# An antibody Fv against the N-terminal face of IspD

The surface this antibody covers on IspD, the 2-C-methyl-D-erythritol 4-phosphate cytidylyltransferase of Wigglesworthia glossinidia brevipalpis, brings together the N-terminus, two short loops and a neighbouring helical stretch.

Target: MINHPEIIVIFPAAGIGKRMGYKYPKQYIKIKNKTILEHSISLFIDKIYVKKILIAINKKDYWFNKLSILKNKKINIVIGGKSRTESVISALKFVSKVDWVLVHDAVRPCLHKNDLNKLLKVINISPFGAILAAPIYDTVKKSYGNFISHTIKRNKLWRALTPQLFNLKILINCLKIITSKGEIITDESSALEKCGYKLNLVHGRSDNIKITYPEDLNFANFFINNIKE

Starting design: VH: QVQLVQSGAEVKKPGSSVKVSCKASGGTFSNYAMHWVRQAPGQGLEWIGYIMPIWGIASYNQKFKDKATITADESTNTAYMELSSLRSEDTAVYYCARDSYRGMAHLFDYWGQGTLVTVSS VL: DIQMTQSPSTLSASVGDRVTITCSASSSISNMHWYQQKPGKAPKLLIYAASSLESGVPARFSGSGSGTEFTLTISSLQPDDFATYYCQQHNSLIYTFGQGTKVEVK

Predicted complex (target, then binder):
């Protein structure tokens, strides 16, 4: 009889990654003989509390079928949509018999075990969920065209990271509401915010980077070497 | 290197309780389930249960759910098992073991040295 | 719960013998592991996932089987191999050991 929480992890991975300039989606670029996607998933495969991993891929994805990770029975594929939100919704259709879900970016290969553990402890104290986040250290400017409009006060500002932890039923309901209104969101936590739910901020490491530009590959290569957990 | 060091042998009277400790070193305590396994004299191995230290939640073999209480202290990297209402048949060596979970396989790759609990009048 | 039955319970053998121990599950299992235990010592992982040899375990040890029937083989018994051997399964996170097989000097 299992008494601990069981969790399903969702990876929205249907994007093409045009900003990297590569001939194929950036999640399939290799670092140390594994794809960025495989690195991003690897921390979750070995967790006793992870029941299933759902990966939302593009319907025209030629690359996923070549990955050895497909042999792992926890890995399940769904066809994603044209947006991150549609991809997460598609995956949620296959989620059952758990109270909690994690959503993690397919291109964040540098997550540390301790950050994941801190995030998951929120299950003990919140009915809603939490995100990993890191403080903003640089001055933040709002633009007006190509000009500076003004400086935004950076105290109490955070960079949203993933994984993000959500109560399953609440996430499903909030995503339904947001999509019915035609709103566009950049992360799943904003759907809960717009529905009035209070999510915890969990201080995560700044090296949990999202690979967005070519130079991020060098940083990721270095950071992956320093994962000590 | 991961090491699991258990508390010393105990001699107890019937009806009393005992608390056995298992201290992990090597910096991995919170990331893995910690199991307890007993072995009565001349007998085989019998699984008692495990704890997930990140939530402080234990799961038990049905046989032991009213006998054993498993806890963990992340600040000291120590798991505990308390046995209540001791009887002579609870005399055994009690082991802690780490579940290192490789892929889909749940395997005990590190074991404590064992703690003998003797229950006698 | 899935019961694990080992055969034989005790086995007398000489150095150099080929030793075979079987483990039968009451229903089909996904993974099975073998442990070696010497007197006064904690068990030691020997083989995991039916056939994968743990690091540092001599090549004379091998495992095979699937479903309900599993076998541990020692191709040429050595003095260090006199011990008790246990199989273990963990379907549905319920952990069950076989009753053990003692390999002793003939």
């Amino acid at each position: 009889m299992i008494n601990h929480p069981e969790i399903i992890v969702i990876f929205p991975a249907a994007g093409i990654g045009k900003r990297m300039g590569y001939k194929y989606p950036k999640q399939y670029i290799k670092i140390k003989n594994k794809t960025i996607l495989e690195h991003s998933i690897s921390l979750f495969i070995d967790k006793i509390y992870v029941k299933k991993i759902l990966i939302a891929i593009n319907k025209k994805d030629y690359w996923f079928n070549k990955l050895s990770i497909l042999k792992n029975k926890k890995i399940n594929i769904v066809i994603g949509g044209k947006s991150r939100t549609e991809s997460v919704i598609s995956a949620l259709k296959f989620v059952s018999k758990v109270d909690w879900v994690l959503v993690h970016d397919a291109v964040r290969p540098c997550l540390h075990k301790n950050d994941l553990n801190k995030l998951l402890k929120v299950i003990n104290i919140s009915p809603f969920g939490a995100i990993l986040a890191a403080p903003i250290y640089d001055t933040v400017k709002k633009s007006y065209g190509n000009f500076i409009s003004h400086t935004i006060k950076r105290n109490k500002l955070w960079r949203a990271l993933t994984p993000q932890l959500f109560n399953l039923k609440i996430l499903i309901n909030c995503l339904k509401i947001i999509t019915s209104k035609g709103e566009i969101i950049t992360d799943e936590s904003s759907a809960l915010e717009k529905c009035g739910y209070k999510l915890n901020l969990v201080h995560g490491r700044s090296d949990n980077i999202k690979i967005t530009y070519p130079e991020d590959l060098n940083f990721a290569n270095f950071f992956i070497n320093n994962i000590k957990e | 290197q991961v090491q699991l060091v258990q508390s010393g042998a105990e001699v107890k009277k019937p009806g009393s309780s005992v608390k056995v400790s298992c201290k992990a070193s090597g910096g991995t305590f919170s990331n893995y389930a910690m199991h307890w396994v007993r072995q009565a004299p001349g007998q085989g191995l019998e699984w008692i249960g495990y704890i997930m230290p990140i939530w402080g939640i234990a799961s038990y073999n049905q046989k032991f759910k009213d006998k054993a209480t498993i806890t963990a202290d992340e600040s000291t990297n120590t798991a505990y098992m308390e046995l209540s209402s001791l009887r002579s048949e609870d005399t055994a060596v009690y082991y802690c073991a780490r579940d290192s979970y490789r892929g889909m396989a749940h395997l005990f790759d590190y074991w404590g040295q064992g703690t003998l609990v003797t229950v006698s009048s | 719960d899935i019961q694990m039955t080992q055969s034989p319970s005790t086995l007398s053998a000489s150095v150099g013998d080929r030793v075979t121990i079987t483990c039968s599950a009451s229903s089909s299992i996904s993974n099975m592991h073998w442990y070696q235990q010497k007197p006064g010592k904690a068990p030691k992982l020997l083989i995991y996932a039916a056939s994968s040899l743990e690091s540092g375990v001599p090549a004379r040890f091998s495992g095979s089987g699937s479903g309900t029937e599993f076998t541990l083989t020692i191709s040429s018994l050595q003095p260090d191999d006199f011990a008790t051997y246990y199989c273990q399964q963990h379907n549905s996170l319920i952990y069950t050991f076989g009753q053990g097989t003692k390999v002793e000097v003939k």

The patch spans target M1 to P5, I45 to Y49 and K71 to K74, plus helical residues from K113 to N124. Binder residues are marked heavy or light, and numbering runs sequentially along each chain rather than by an antibody scheme. Every structure and binding outcome here is predicted, and none is measured. Each round mutates the running best, initially the starting design, which has no reliable placement on the target.

## 1. Heavy S59Y/H106W

Heavy S59Y/H106W leaves predicted affinity about the same. In this model heavy W106, in CDR-H3, lies against target K176 and S180 and hydrogen-bonds to T179 and S180, while heavy Y59, in CDR-H2, only grazes target N173 and I177. These contacts fall outside the patch described above and bring no evident advantage, so the starting design stays.

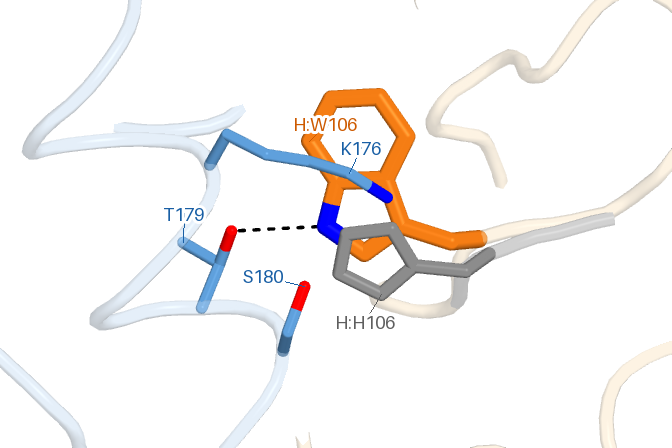
Heavy H106W beside target K176, T179 and S180, with the old binder laid onto the new pose, the old side chain gray, the new one orange and target residues blue. Here and below, any dashes link polar atoms that lie close in one sampled model; the discussion ignores those that don't recur across predictions.

## 2. Heavy M52W/H106F

With heavy M52W/H106F, predicted affinity is lower. The pair puts large hydrophobic rings into CDR-H2 and CDR-H3, but neither parent nor variant docks convincingly, so contacts cannot explain the drop. Both mutations are discarded.

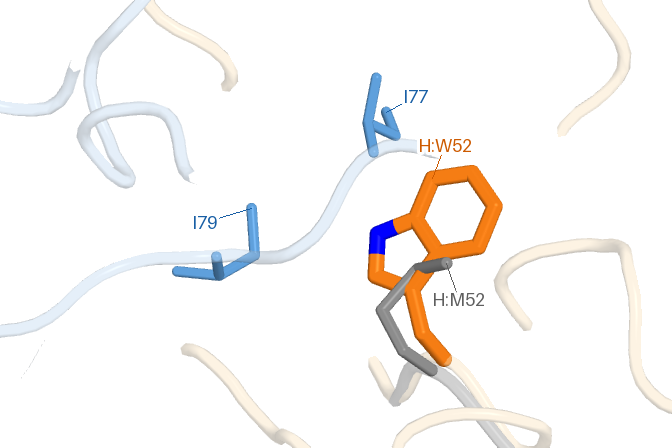
Heavy M52W near target I77 and I79, with the old binder superposed on the new pose.

## 3. Heavy M52I/H106Y

The heavy M52I/H106Y variant is expected to be a stronger binder and becomes the running best. A defined pose now appears. Heavy I52 nestles against target H4, I48 and Y49. Heavy Y106 rests on target I48 and K74, hydrogen-bonding to K74 and to the backbone of K47.

A compact, branched side chain plausibly suits that largely hydrophobic cluster, and tyrosine offers a hydroxyl that the phenylalanine of round 2 lacks. Because the mutations arrive together, neither can take sole credit.

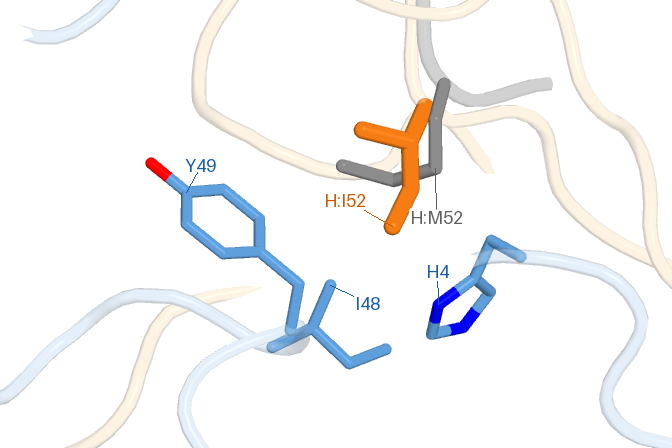
Heavy M52I with target H4, I48 and Y49.

## 4. Heavy I52M/I54N

Predicted affinity is much lower for heavy I52M/I54N. In the running best, these CDR-H2 isoleucines share target Y49, with heavy I52 also touching target H4 and I48, and heavy I54 reaching target N117 and L120. The variant has no dependable pose. Making one side chain flexible and the other polar probably breaks up a continuous nonpolar contact.

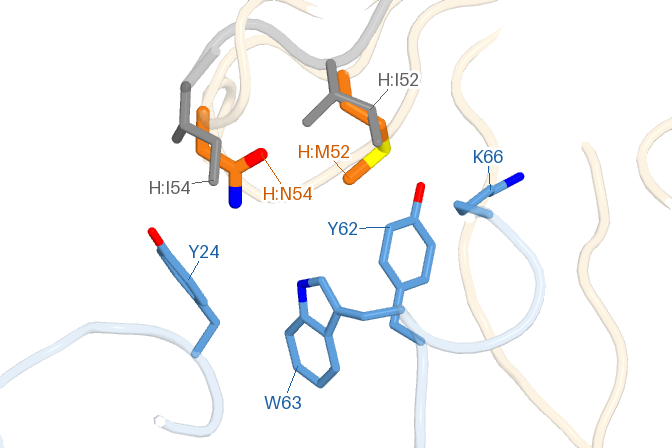
Heavy I52M/I54N with target Y24, Y62, W63 and K66, the old binder overlaid on the new pose.

## 5. Heavy S59G

Heavy S59G alone gives what is expected to be a much weaker binder. The serine hydrogen-bonds to the backbone of target N3, and with glycine the placement becomes uncertain. Glycine both removes the hydroxyl and loosens the backbone, and either effect could account for the loss.

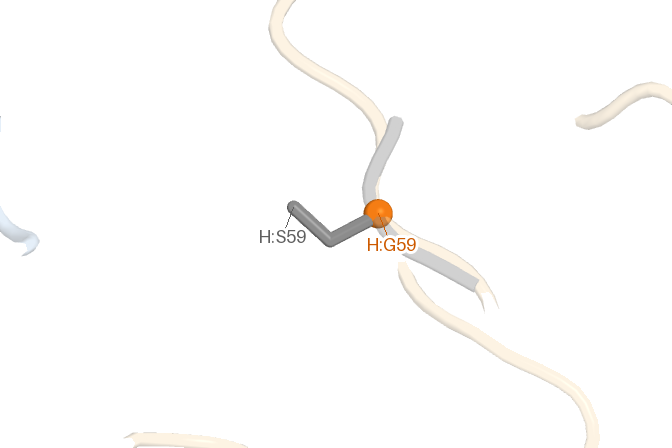
Heavy S59G, with the old binder laid onto the new pose and no target residue close enough to draw.

## 6. Heavy W55M/I57H

For heavy W55M/I57H, predicted affinity is far lower. Heavy W55, in CDR-H2, spreads across target H4, P5, I7, Y49, L120 and I123 and hydrogen-bonds to the L120 backbone, while heavy I57 leans on target N3 and H4. The mutated Fv no longer docks reliably. Methionine may fill the ring's place poorly, and histidine may be too polar or differently shaped, but this pair cannot separate the two.

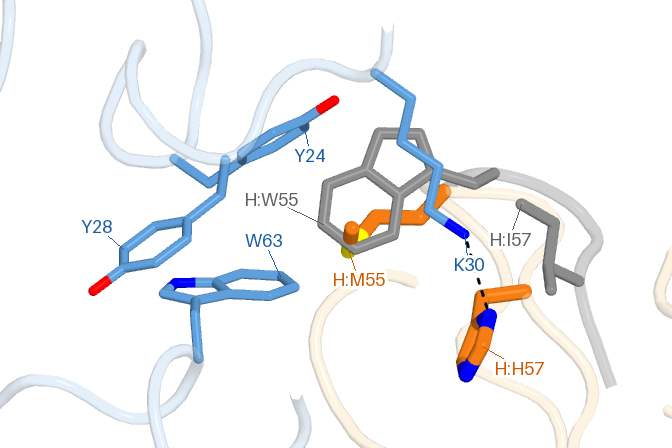
Heavy W55M/I57H with target Y24, Y28, K30 and W63, the old binder superposed on the new pose.

## 7. Heavy A33W/I57Y

Heavy A33W/I57Y is expected to make a far weaker binder. Heavy A33, in CDR-H1, already reaches target I48 with just a methyl group, and heavy I57 sits against the target's N-terminal segment. With two large rings in their place, no clear pose emerges, which suggests crowding at one or both positions.

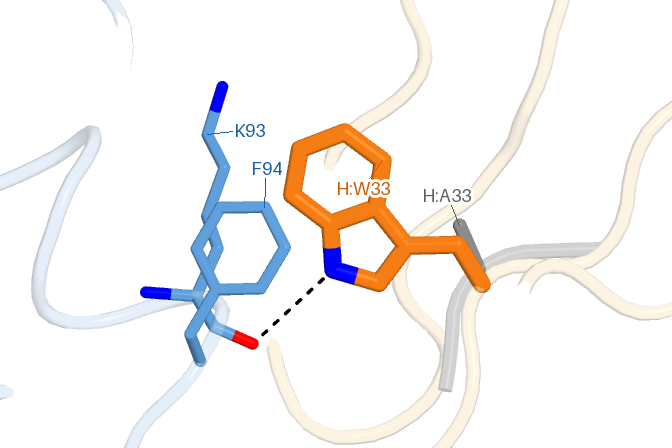
Heavy A33W near target K93 and F94, with the old binder overlaid on the new pose.

## 8. Heavy Y50W

With the single mutation heavy Y50W, predicted affinity is much lower. This CDR-H2 tyrosine both lies against target H4 and hydrogen-bonds to it, whereas the tryptophan variant has no settled placement. An aromatic ring alone seems insufficient: the indole is bulkier and probably cannot reproduce the hydroxyl's geometry. The round 3 design remains the running best.

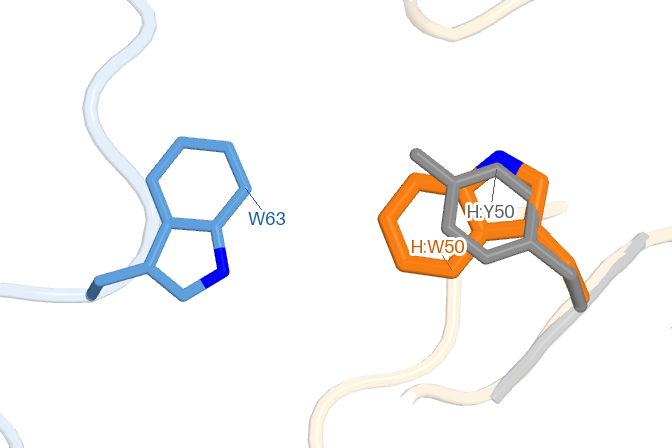
Heavy Y50W near target W63, with the old binder laid onto the new pose.

## 9. Heavy W55F/A105E

Predicted affinity is higher with heavy W55F/A105E, and both mutations carry forward. Heavy F55 keeps target P5, Y49 and L120, giving up the tryptophan's other contacts and its hydrogen bond. In CDR-H3, where heavy A105 has no consistent partner, glutamate forms a salt bridge with target K73. Neighbouring heavy M104 also gains contact with target K71.

The likely reading is that a smaller ring covers the essential hydrophobic spot while the acid complements a lysine-rich loop, though neither change is tested alone.

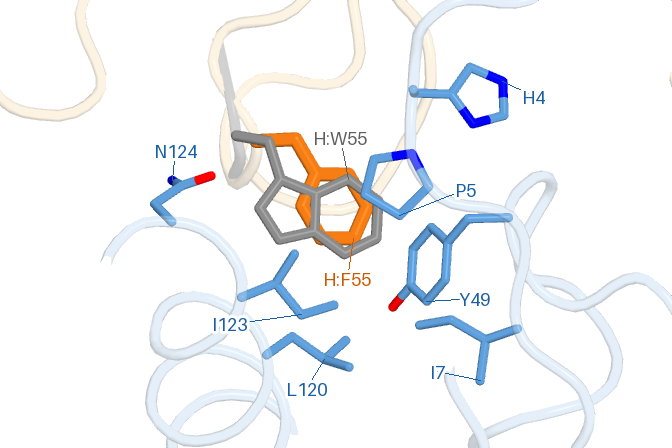
Heavy W55F among target H4, P5, I7, Y49, L120, I123 and N124.

## 10. Heavy N31D/M104E

Heavy N31D/M104E is expected to give a much stronger binder, which takes over as the running best. In CDR-H1, heavy N31 touches target K47, Y49 and N117 and hydrogen-bonds to N117. Aspartate loses that bond and the Y49 contact but makes a salt bridge with target K47.

Heavy M104 simply rests on target K71 and N72. Glutamate instead lies along target N72 and K73, hydrogen-bonding to both backbones and to the N72 side chain. Heavy Y106 also settles against target K47. Better polar complementarity at both loops probably underlies the gain, although each mutation's share is unknown.

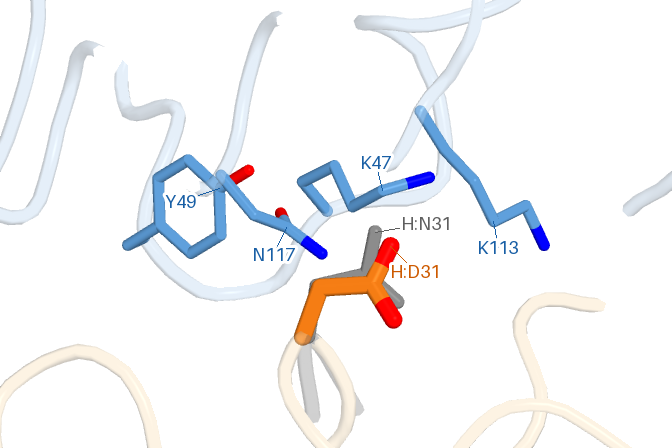
Heavy N31D with target K47, Y49, K113 and N117.

## 11. Heavy I57F/E104M

After heavy I57F/E104M, predicted affinity is far lower. Where heavy I57 fits against target N3 and H4, phenylalanine only brushes N3 and N124. Heavy M104 touches target K71, N72 and K73 without any of the glutamate's hydrogen bonds, and heavy Y106 loses its packing against target K47. New hydrogen bonds, from the heavy F55 backbone to target N124 and from heavy S59 to the target M1 backbone, apparently do not compensate.

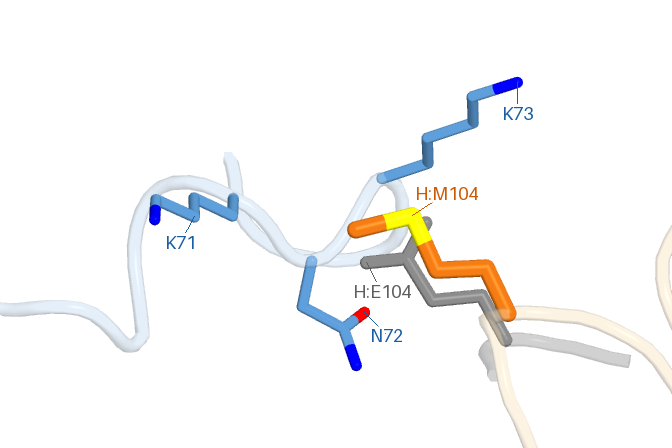
Heavy E104M with target K71, N72 and K73.

## 12. Heavy A33V/F55I

A much weaker binder is expected from heavy A33V/F55I. In the running best, heavy A33 meets target I48 and heavy F55 covers target P5, Y49 and L120, but the variant cannot be placed with confidence. Both replacements are hydrophobic, so shape is the likelier problem. Valine may crowd the first site, and isoleucine may lack the flat face suited to the second.

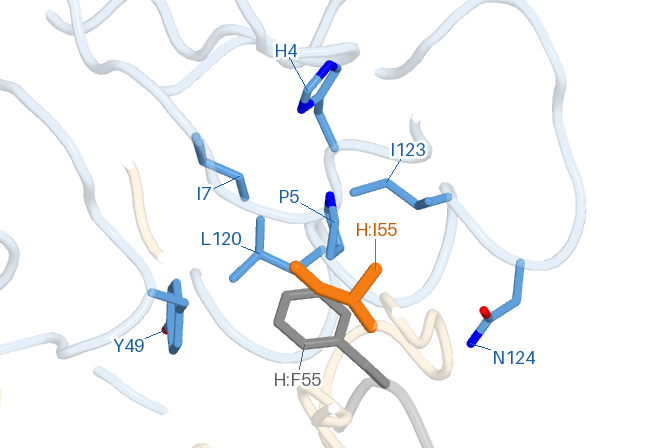
Heavy F55I among target H4, P5, I7, Y49, L120, I123 and N124.

## 13. Heavy Y50W/E104M

Heavy Y50W/E104M has a far lower predicted affinity. It removes the tyrosine that bonds to target H4 and the glutamate that bonds to target N72 and K73, leaving no trustworthy pose. Since heavy Y50W is very damaging by itself in round 8, this says little about the methionine.

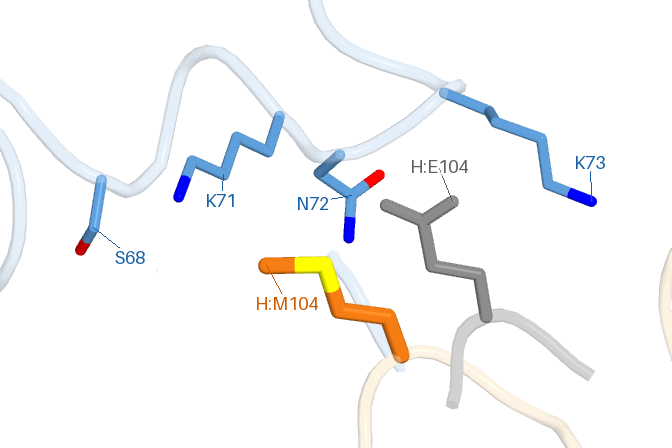
Heavy E104M with target S68, K71, N72 and K73.

## 14. Heavy E104Y

With heavy E104Y, predicted affinity is essentially unchanged, and the running best keeps its glutamate. Tyrosine trades the acid's hydrogen-bond network for packing across target K71, N72 and K73, with a bond from its own backbone to K73. Elsewhere, heavy T28 gains contact with target E229, and heavy S59 bonds to the target M1 backbone. Negative charge therefore seems dispensable at heavy 104, perhaps because these other contacts can stand in for it.

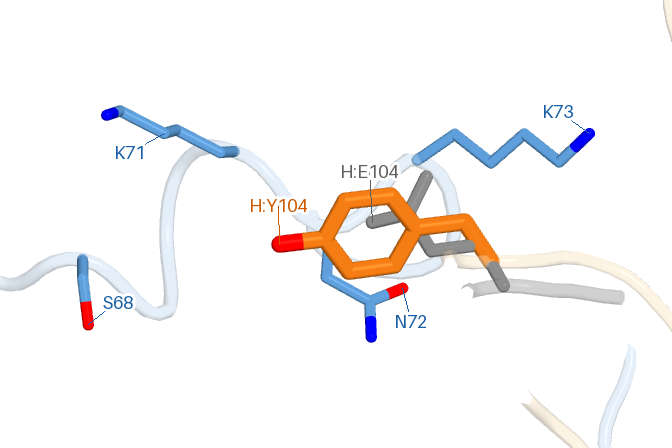
Heavy E104Y with target S68, K71, N72 and K73.

## What this surface wants

The best design overall is that of round 10, carrying heavy N31D/M52I/W55F/M104E/A105E/H106Y. Its interface is confidently modelled, and its predicted affinity is far higher than that of the start.

Final design: VH: QVQLVQSGAEVKKPGSSVKVSCKASGGTFSDYAMHWVRQAPGQGLEWIGYIIPIFGIASYNQKFKDKATITADESTNTAYMELSSLRSEDTAVYYCARDSYRGEEYLFDYWGQGTLVTVSS VL: DIQMTQSPSTLSASVGDRVTITCSASSSISNMHWYQQKPGKAPKLLIYAASSLESGVPARFSGSGSGTEFTLTISSLQPDDFATYYCQQHNSLIYTFGQGTKVEVK

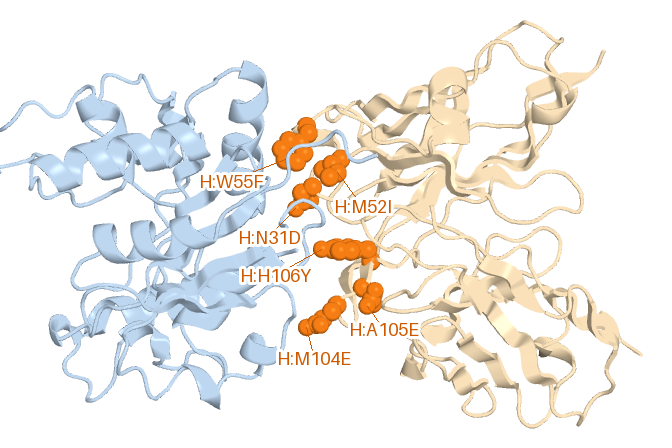
The whole final complex, with the target pale blue, the binder pale orange and side chains that differ from the start as orange spheres.

The predictions favor a hydrophobic centre built on CDR-H2, with heavy I52, I54 and F55 gathered around target Y49 and reaching H4, P5, I48 and L120. Heavy Y50 and S59 hydrogen-bond to the target's N-terminal segment, and single mutations support the importance of both. Paired mutations suggest, less firmly, keeping alanine at heavy 33, a ring at heavy 55 and isoleucine at heavy 57. The light chain adds only light L93, against target I2 and I48.

Around that centre, the models prefer polar partners for the lysine-rich rim: acids at heavy 31 and 105 for target K47 and K73, and tyrosine at heavy 106 between target K47 and K74. Heavy 104 does about equally well with glutamate or tyrosine. Heavy T28, Y32, Y101 and framework E74 make further polar contacts, though none is tested. The predictions argue against tryptophan at heavy 50 and glycine at heavy 59 and, more tentatively, against extra bulk at heavy 33 or 57, a polar residue at heavy 54, and methionine at heavy 52 or 104.